Reading an antibody interface with a DUF5659 protein

The starting design is an antibody Fv set against a DUF5659 domain-containing protein from Candidatus Woesebacteria.

Target: MEKQTELFKTSDIKSSAYLLTEGISIVKIIKSDPQKVHFCFPNTPEVKNLLQRYWTNRASANPRLLFDNFDYLKGLIHRDYEI

Starting design: VH: EVQLVQSGPELKKPGASVKVSCKASGYTFTLPVNNWVRQAPGQGLEWMGWISFNTGIPTYADDFKGRFVFSLDTSVSTAYLQISSLKAEDTAVYYCERDLTGSNWGQGTLVTVSS VL: DIQVTQSPSSLSASVGDRVTITCITSTDDDVTLNWYQQKPGKVPKLLISGTSYLRPGVPSRFSGSGSGTDFTLTISSLQPEDVATYYCLQDDGTFNTFGQGTKVEIK

A model of the two together, with the target as the first chain:
Amino acid sequence: MEKQTELFKTSDIKSSAYLLTEGISIVKIIKSDPQKVHFCFPNTPEVKNLLQRYWTNRASANPRLLFDNFDYLKGLIHRDYEI
Amino acid sequence: EVQLVQSGPELKKPGASVKVSCKASGYTFTLPVNNWVRQAPGQGLEWMGWISFNTGIPTYADDFKGRFVFSLDTSVSTAYLQISSLKAEDTAVYYCERDLTGSNWGQGTLVTVSS
Amino acid sequence: DIQVTQSPSSLSASVGDRVTITCITSTDDDVTLNWYQQKPGKVPKLLISGTSYLRPGVPSRFSGSGSGTDFTLTISSLQPEDVATYYCLQDDGTFNTFGQGTKVEIK
Repeated sequence: MEKQTELFKTSDIKSSAYLLTEGISIVKIIKSDPQKVHFCFPNTPEVKNLLQRYWTNRASANPRLLFDNFDYLKGLIHRDYEI
Repeated sequence: EVQLVQSGPELKKPGASVKVSCKASGYTFTLPVNNWVRQAPGQGLEWMGWISFNTGIPTYADDFKGRFVFSLDTSVSTAYLQISSLKAEDTAVYYCERDLTGSNWGQGTLVTVSS
Repeated sequence: DIQVTQSPSSLSASVGDRVTITCITSTDDDVTLNWYQQKPGKVPKLLISGTSYLRPGVPSRFSGSGSGTDFTLTISSLQPEDVATYYCLQDDGTFNTFGQGTKVEIK
């Protein structure tokens, strides 16, 4: 029987924007506390490796995409889904 | 306005299968998670799991691994719950819920399994 | 695996009484704890999210608090329309777990 792994949950917008820039999809957003939004990503070896590169200053990314993804995430934090 | 509309009630015999649908209207898919929640007659709420429209990857609560399958049709904003090898204890109302503004529930689908 | 202990399972109180419902979660304080109300024959309604955030349109007599593993829902002055079953929901990011529910009645 395979066990389902926990998602990688983070409130850090910048590393989340980096993951988006590298093509990783957000699985879930938790906005239950409007003062602390969490982004949930797949907990895969690929994601772990990308985060390791990000935190050790070894990441490389297209700067326009990175800023676009950062702005996108900031918008999600402050916006409800459209009605 | 956002609405989640579920398919109608089902009457099934043990061993059959059922597929419940949950369709959103007035909702733009940016980051939707579709939760499935079960409530047997006179019982409490049970979270069954969820599926992400972004990834198509389901997550199941331990008690719902096996005969329960979540799926999506993103082109029509619809999530599905399929239950195979139905048992009498599967008799319940099945709700979908999406984390839109934190309060969007479908009307529920009664599935009755009896011989 | 993941468990949420909700108490009491039922209570009966008079109009105007202060009512307190407790949930104890199975994980650390990185847990999101939400409270739902379900009236007979109705779908559940989210009252409080993220421990203490009162959802728009919910009467101010409802409040939530808690830290670590201990969380409470309080109704400061019980009204007849508050007759319902109340559920907490623990969301750890991946898995959700409902408490067993608390049925609230007017005596």

The VH loops lie along a target strand around V27 and K28, while VL reaches E6 through K9 and I30 through P34. Residues marked VH or VL are the binder's, numbered sequentially along each chain, and all others are the target's. Every structure and binding effect here is inferred by computation, and none is measured. Each variant is compared with the parent sequence, the best design up to that point.

What happens with VH S52F + VL Y53V + VL D92Y + VL G93F? VH S52 hydrogen-bonds to the V27 backbone, VL Y53 rests on P34, and VL D92 and VL G93 bond through their backbones to K9 and K28. The variant is predicted to weaken binding greatly. No reliable pose emerges, perhaps because three new rings crowd the close contacts.

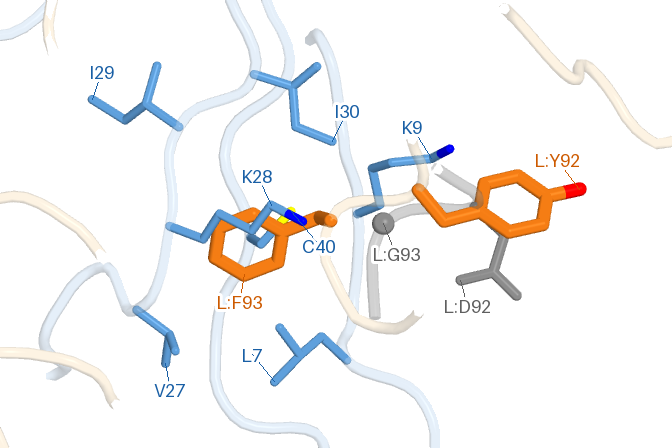
VL G93F and VL D92Y are overlaid on the parent's pose near K9, K28 and I30, with old side chains gray, new ones orange and target residues blue. Throughout, dashed lines are the polar contacts of just the one model drawn; some don't hold up in repeat predictions, and the text doesn't count them.

How does VL T94R fare alone? The threonine lies against E6 and hydrogen-bonds to the L7 backbone. The predicted effect is strongly negative, with no dependable pose. Arginine could pair with E6, but this site probably needs threonine's compact shape and short hydrogen bond.

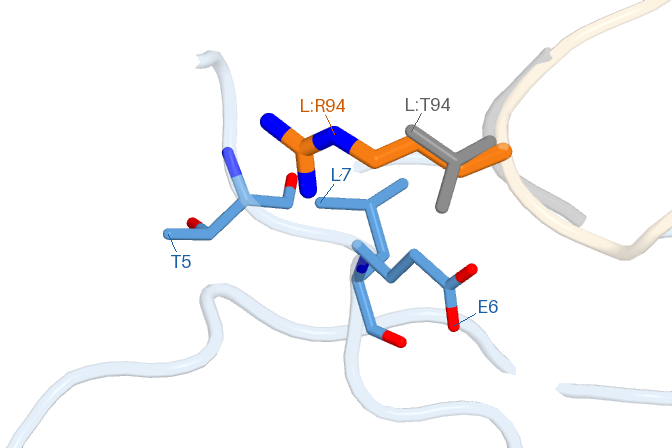
VL T94R is overlaid on the parent's pose beside T5, E6 and L7.

What about VH P58T + VH T101S? The proline grazes Q4, and the threonine has no lasting target contact. This variant comes out far ahead in the prediction and becomes the parent sequence. The new residues only brush Q4 and D80, but VH I57 now meets V27 and VL Y53 meets D33. The loops may settle better, though neither change can be credited alone.

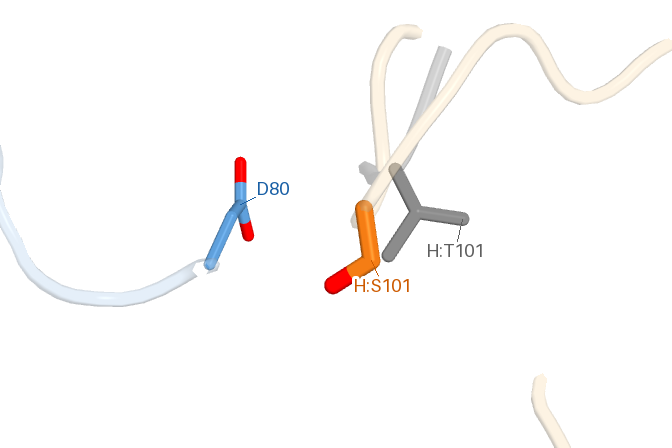
VH T101S is shown with D80.

Where does VH L31A + VH S52P + VH T59V + VL D30G lead? VH L31 contacts I26, I29 and L76, VH S52 bonds to V27, VH T59 skims Q4, and VL D30 forms a salt bridge with K9. The variant underperforms in silico. Alanine and glycine lose hold of the target, and proline lacks serine's hydrogen bond. These losses plausibly outweigh new packing by VL V31.

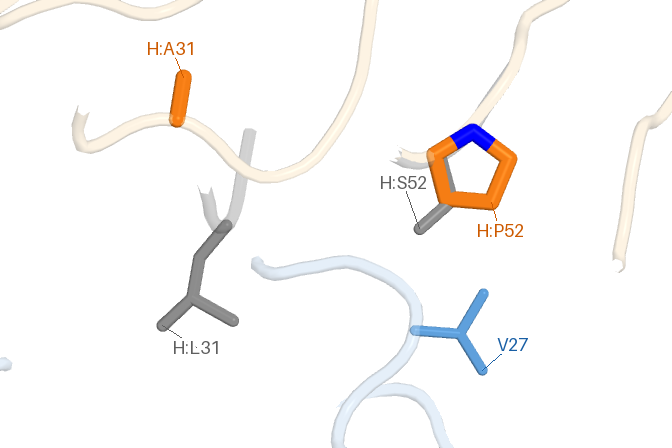
VH L31A and VH S52P are shown with V27, with the old binder overlaid on the new pose.

What does VH L31F do at the leucine's patch of I26, I29 and L76? Predicted binding is about the same, and the parent sequence stays. The ring keeps those partners and adds Y72, while VH Y60 stops packing against Q4. This hydrophobic patch seems to accept extra bulk without rewarding it.

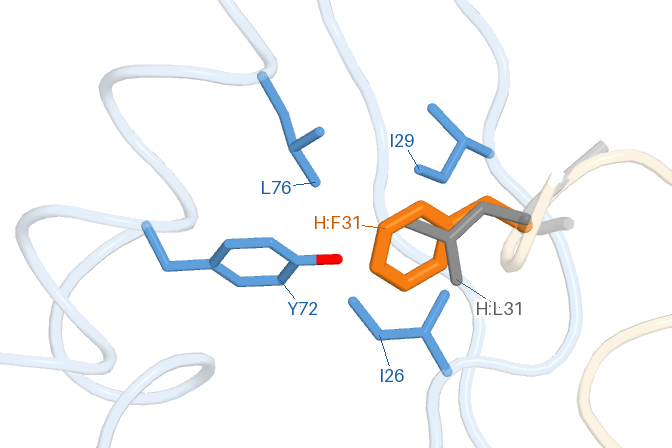
VH L31F is shown among I26, I29, Y72 and L76.

How about VH N54L + VL D91S? The asparagine hydrogen-bonds to the I26 backbone, and the aspartate pairs with K28. The changes are predicted to diminish binding sharply. Leucine touches I26 but cannot supply that bond, and serine loses K28. Giving up two polar anchors is the likely cost.

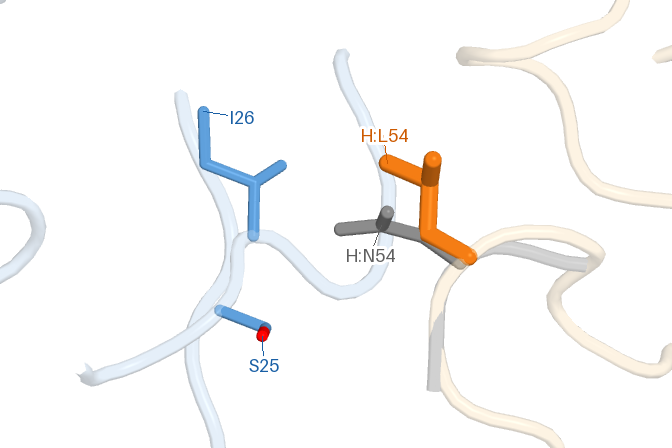
VH N54L is shown beside S25 and I26.

What follows from VH Y27D + VH W50D + VL S49L + VL G93D? VH Y27 has no regular contact, VH W50 covers L7, V27 and K28, and VL S49 and VL G93 bond to S32 and K28. The variant falls far behind in the prediction, without a trustworthy pose. Replacing tryptophan's broad face with a small charge is one plausible cause.

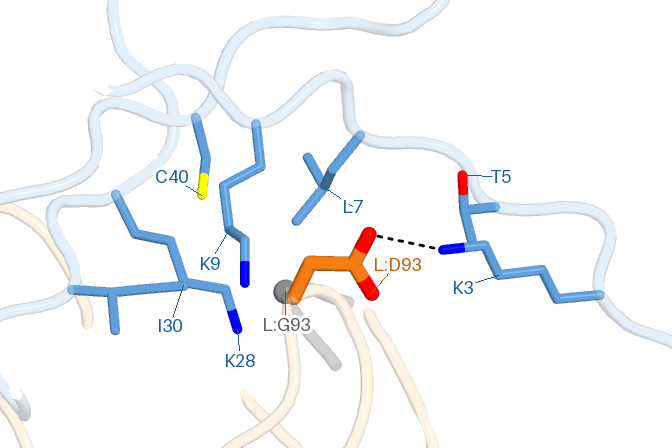
VL G93D is shown near L7, K9, K28 and I30.

And VH N54M + VL D91R + VL T94K + VL N96Q? The first three positions hold I26, K28 and L7, while VL N96 just reaches K28. The predicted effect is heavily negative, and the pose is uncertain. Two hydrogen-bonding side chains are replaced, and arginine would probably repel K28.

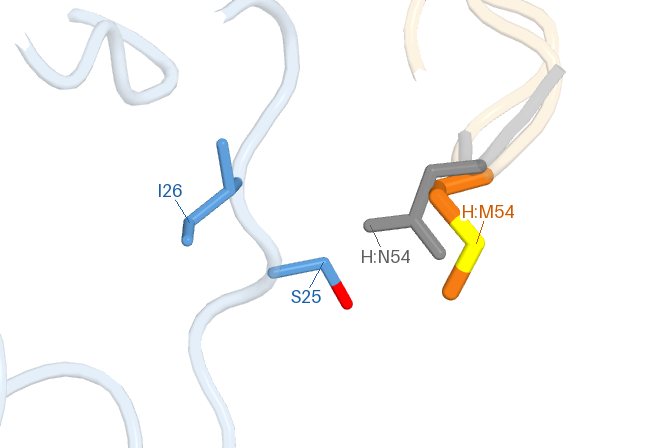
VH N54M is overlaid on the parent's pose beside S25 and I26.

What comes of VH T55V + VL S49R + VL D91N + VL G93N? The old residues contact V27, S32, K28 and again K28, respectively. The variant underperforms badly in silico. Valine keeps V27, arginine bonds to the K31 backbone, and VL N93 adds a bond to K9. But neutral VL N91 lets go of K28, and VH L31 loses I26 and I29, losses the new bonds apparently cannot repay.

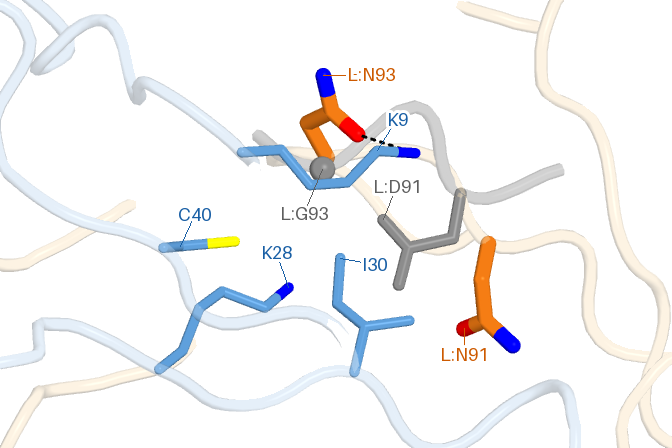
VL G93N and VL D91N are shown with K9, K28 and I30.

How does VH S101N + VL D30Y + VL D92L + VL T94R turn out? VH S101 brushes D80, VL D30 pairs with K9, VL D92 sits near the like-charged E6, and VL T94 holds L7. Binding is predicted to weaken severely, and no convincing pose forms. VL T94R did this alone, so we learn little about its companions.

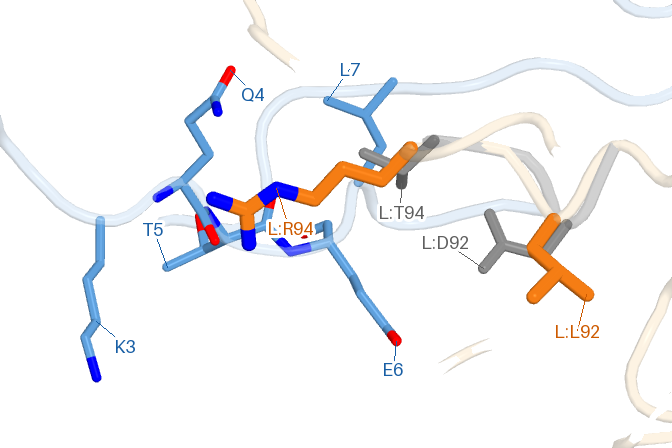
VL T94R and VL D92L are overlaid on the parent's pose along K3 through L7.

What does VH T59V do by itself, where threonine only skims Q4? It outperforms in silico and is carried forward. Valine skims Q4 just as lightly, while VL D30 gains a hydrogen bond to H38 and VH Y60 loses its packing on Q4. The local contacts do not explain the gain, which the earlier combination evidently masked.

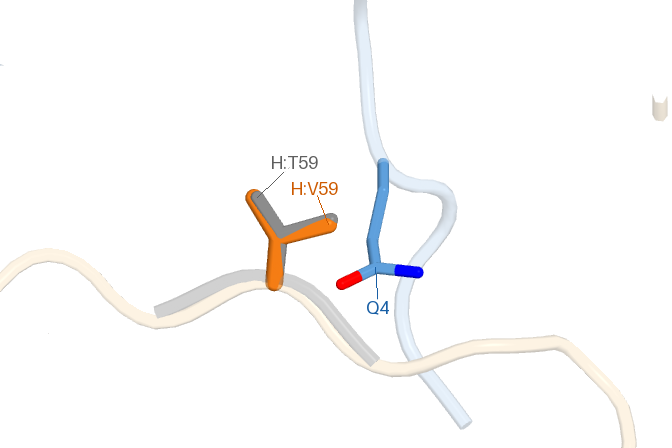
VH T59V is shown with Q4.

What should we expect from VH I57E + VH L100I + VL D30Y + VL D92N? VH I57 rests on V27, VH L100 grazes Y81, VL D30 bonds to K9 and H38, and VL D92 remains near E6. The variant is predicted to boost binding and becomes the parent sequence. The VH contacts persist and the tyrosine finds no steady partner, but VL N92 bonds through its backbone to K9 and VL D29 forms a salt bridge with that lysine. Removing a negative charge near E6 may help, although VL D29 now approaches E6 itself.

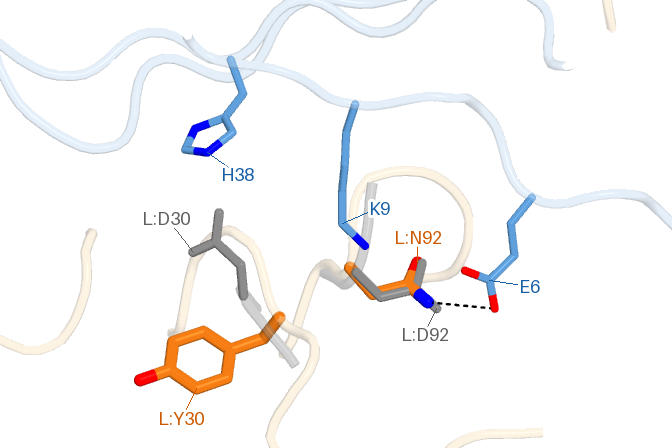
VL D92N and VL D30Y are shown with E6, K9 and H38.

What about VH F29V + VL G50R? The phenylalanine lies against Y81, and the glycine lightly touches S32. The variant comes out far behind in the prediction, with no settled pose. Either the lost aromatic contact or crowding by arginine could be responsible.

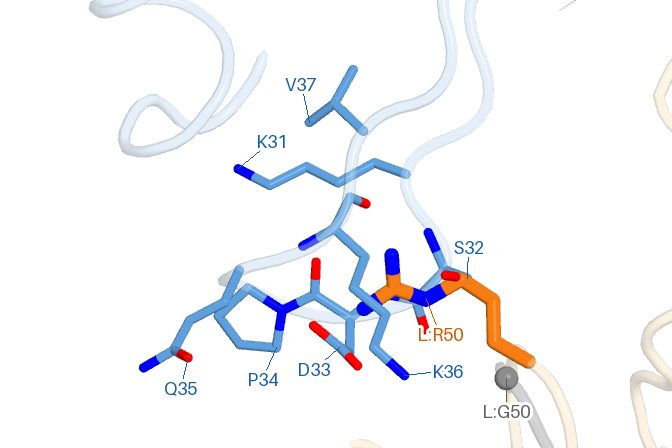
VL G50R is overlaid on the parent's pose along K31 through V37.

How does VL G93N do alone, where glycine's backbone bonds to K28? It is predicted to diminish binding greatly. The bond survives and asparagine presses against K9, but VL D29 loses its salt bridge there. Every variant with a side chain at this position has fared poorly, suggesting that space is tight.

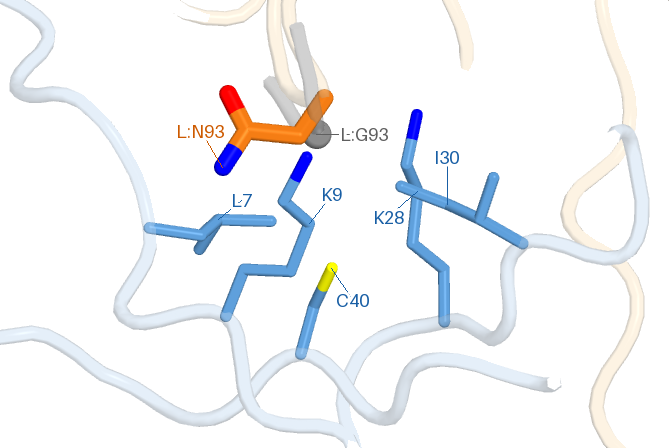
VL G93N is shown among L7, K9, K28 and I30.

What happens with VH L31M + VH T55N + VL D91L + VL F95I? These positions contact the I26 patch, V27, K28, and the Q4 and E6 pair, respectively. The predicted effect is strongly negative, and no firm pose appears. Leaving K28 without its acidic partner is a likely contributor.

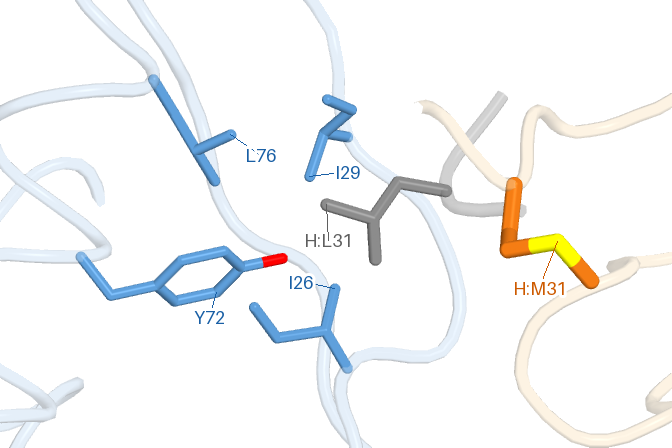
VH L31M is overlaid on the parent's pose among I26, I29, Y72 and L76.

Where does VH E57I + VH S101T + VL N92D + VL F95P take us? VH E57 touches V27, VH S101 brushes D80 through E82, VL N92 bonds to K9, and VL F95 covers Q4 and E6. The variant underperforms by a wide margin in silico. Isoleucine adds T5, but proline loses the ring's contacts, VL D29 releases K9, and VH F29 leaves Y81. Three changes restore earlier residues, so the proline is suspect but not isolated.

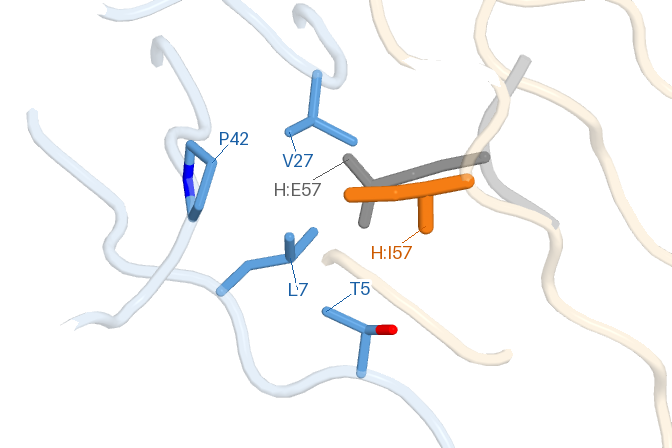
VH E57I is shown with T5, L7, V27 and P42.

And VH Y27F + VL D91K + VL T94S + VL F95H? VH Y27 grazes I83, VL D91 pairs with K28, VL T94 holds E6 and L7, and VL F95 rests on Q4 and E6. The variant is predicted to weaken binding greatly, leaving no credible pose. A lysine facing K28 probably turns attraction into repulsion.

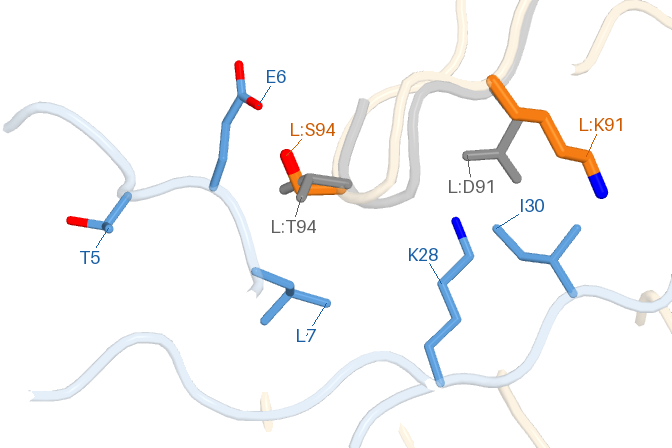
VL T94S and VL D91K are overlaid on the parent's pose near E6, L7 and K28.

The best design overall carries VH I57E + VH P58T + VH T59V + VH L100I + VH T101S + VL D30Y + VL D92N. It comes out far ahead of the start in the prediction, with a confidently modelled interface.

Final design: VH: EVQLVQSGPELKKPGASVKVSCKASGYTFTLPVNNWVRQAPGQGLEWMGWISFNTGETVYADDFKGRFVFSLDTSVSTAYLQISSLKAEDTAVYYCERDISGSNWGQGTLVTVSS VL: DIQVTQSPSSLSASVGDRVTITCITSTDDYVTLNWYQQKPGKVPKLLISGTSYLRPGVPSRFSGSGSGTDFTLTISSLQPEDVATYYCLQDNGTFNTFGQGTKVEIK

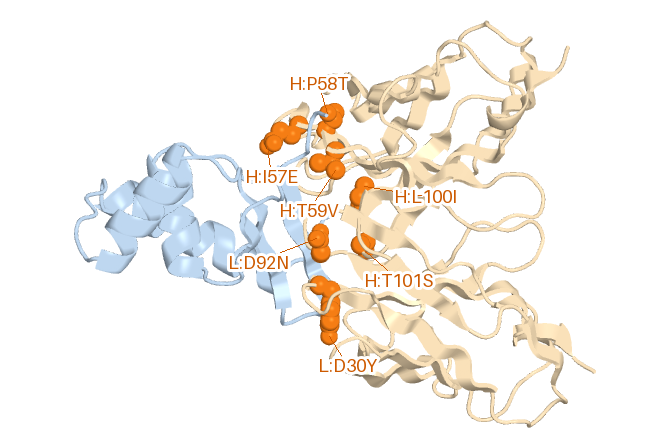
The whole final complex is shown with the target pale blue, the binder pale orange and side chains that differ from the start as orange spheres.

So what does this target want? The predictions favor an acid at VL 91 facing K28, glycine at VL 93, and threonine at VL 94 against E6 and L7, with an acidic partner for K9 nearby. They favor small hydrogen-bonding side chains at VH S52, VH N54 and VL S49, which meet exposed target backbone. Aromatic faces at VH W50, VH F29 and VL F95 cover the V27 region, Y81 and Q4, and leucine or phenylalanine suits VH 31.

Many of these preferences rest on combined changes and remain tentative. The predicted gains come from around the anchors, in variants changing positions such as VH 57 to 59 and VL 92. The predictions argue against positive charge facing K28, long basic side chains at VL 94, any bulk at VL 93, and trading backbone hydrogen bonds for hydrophobic contact.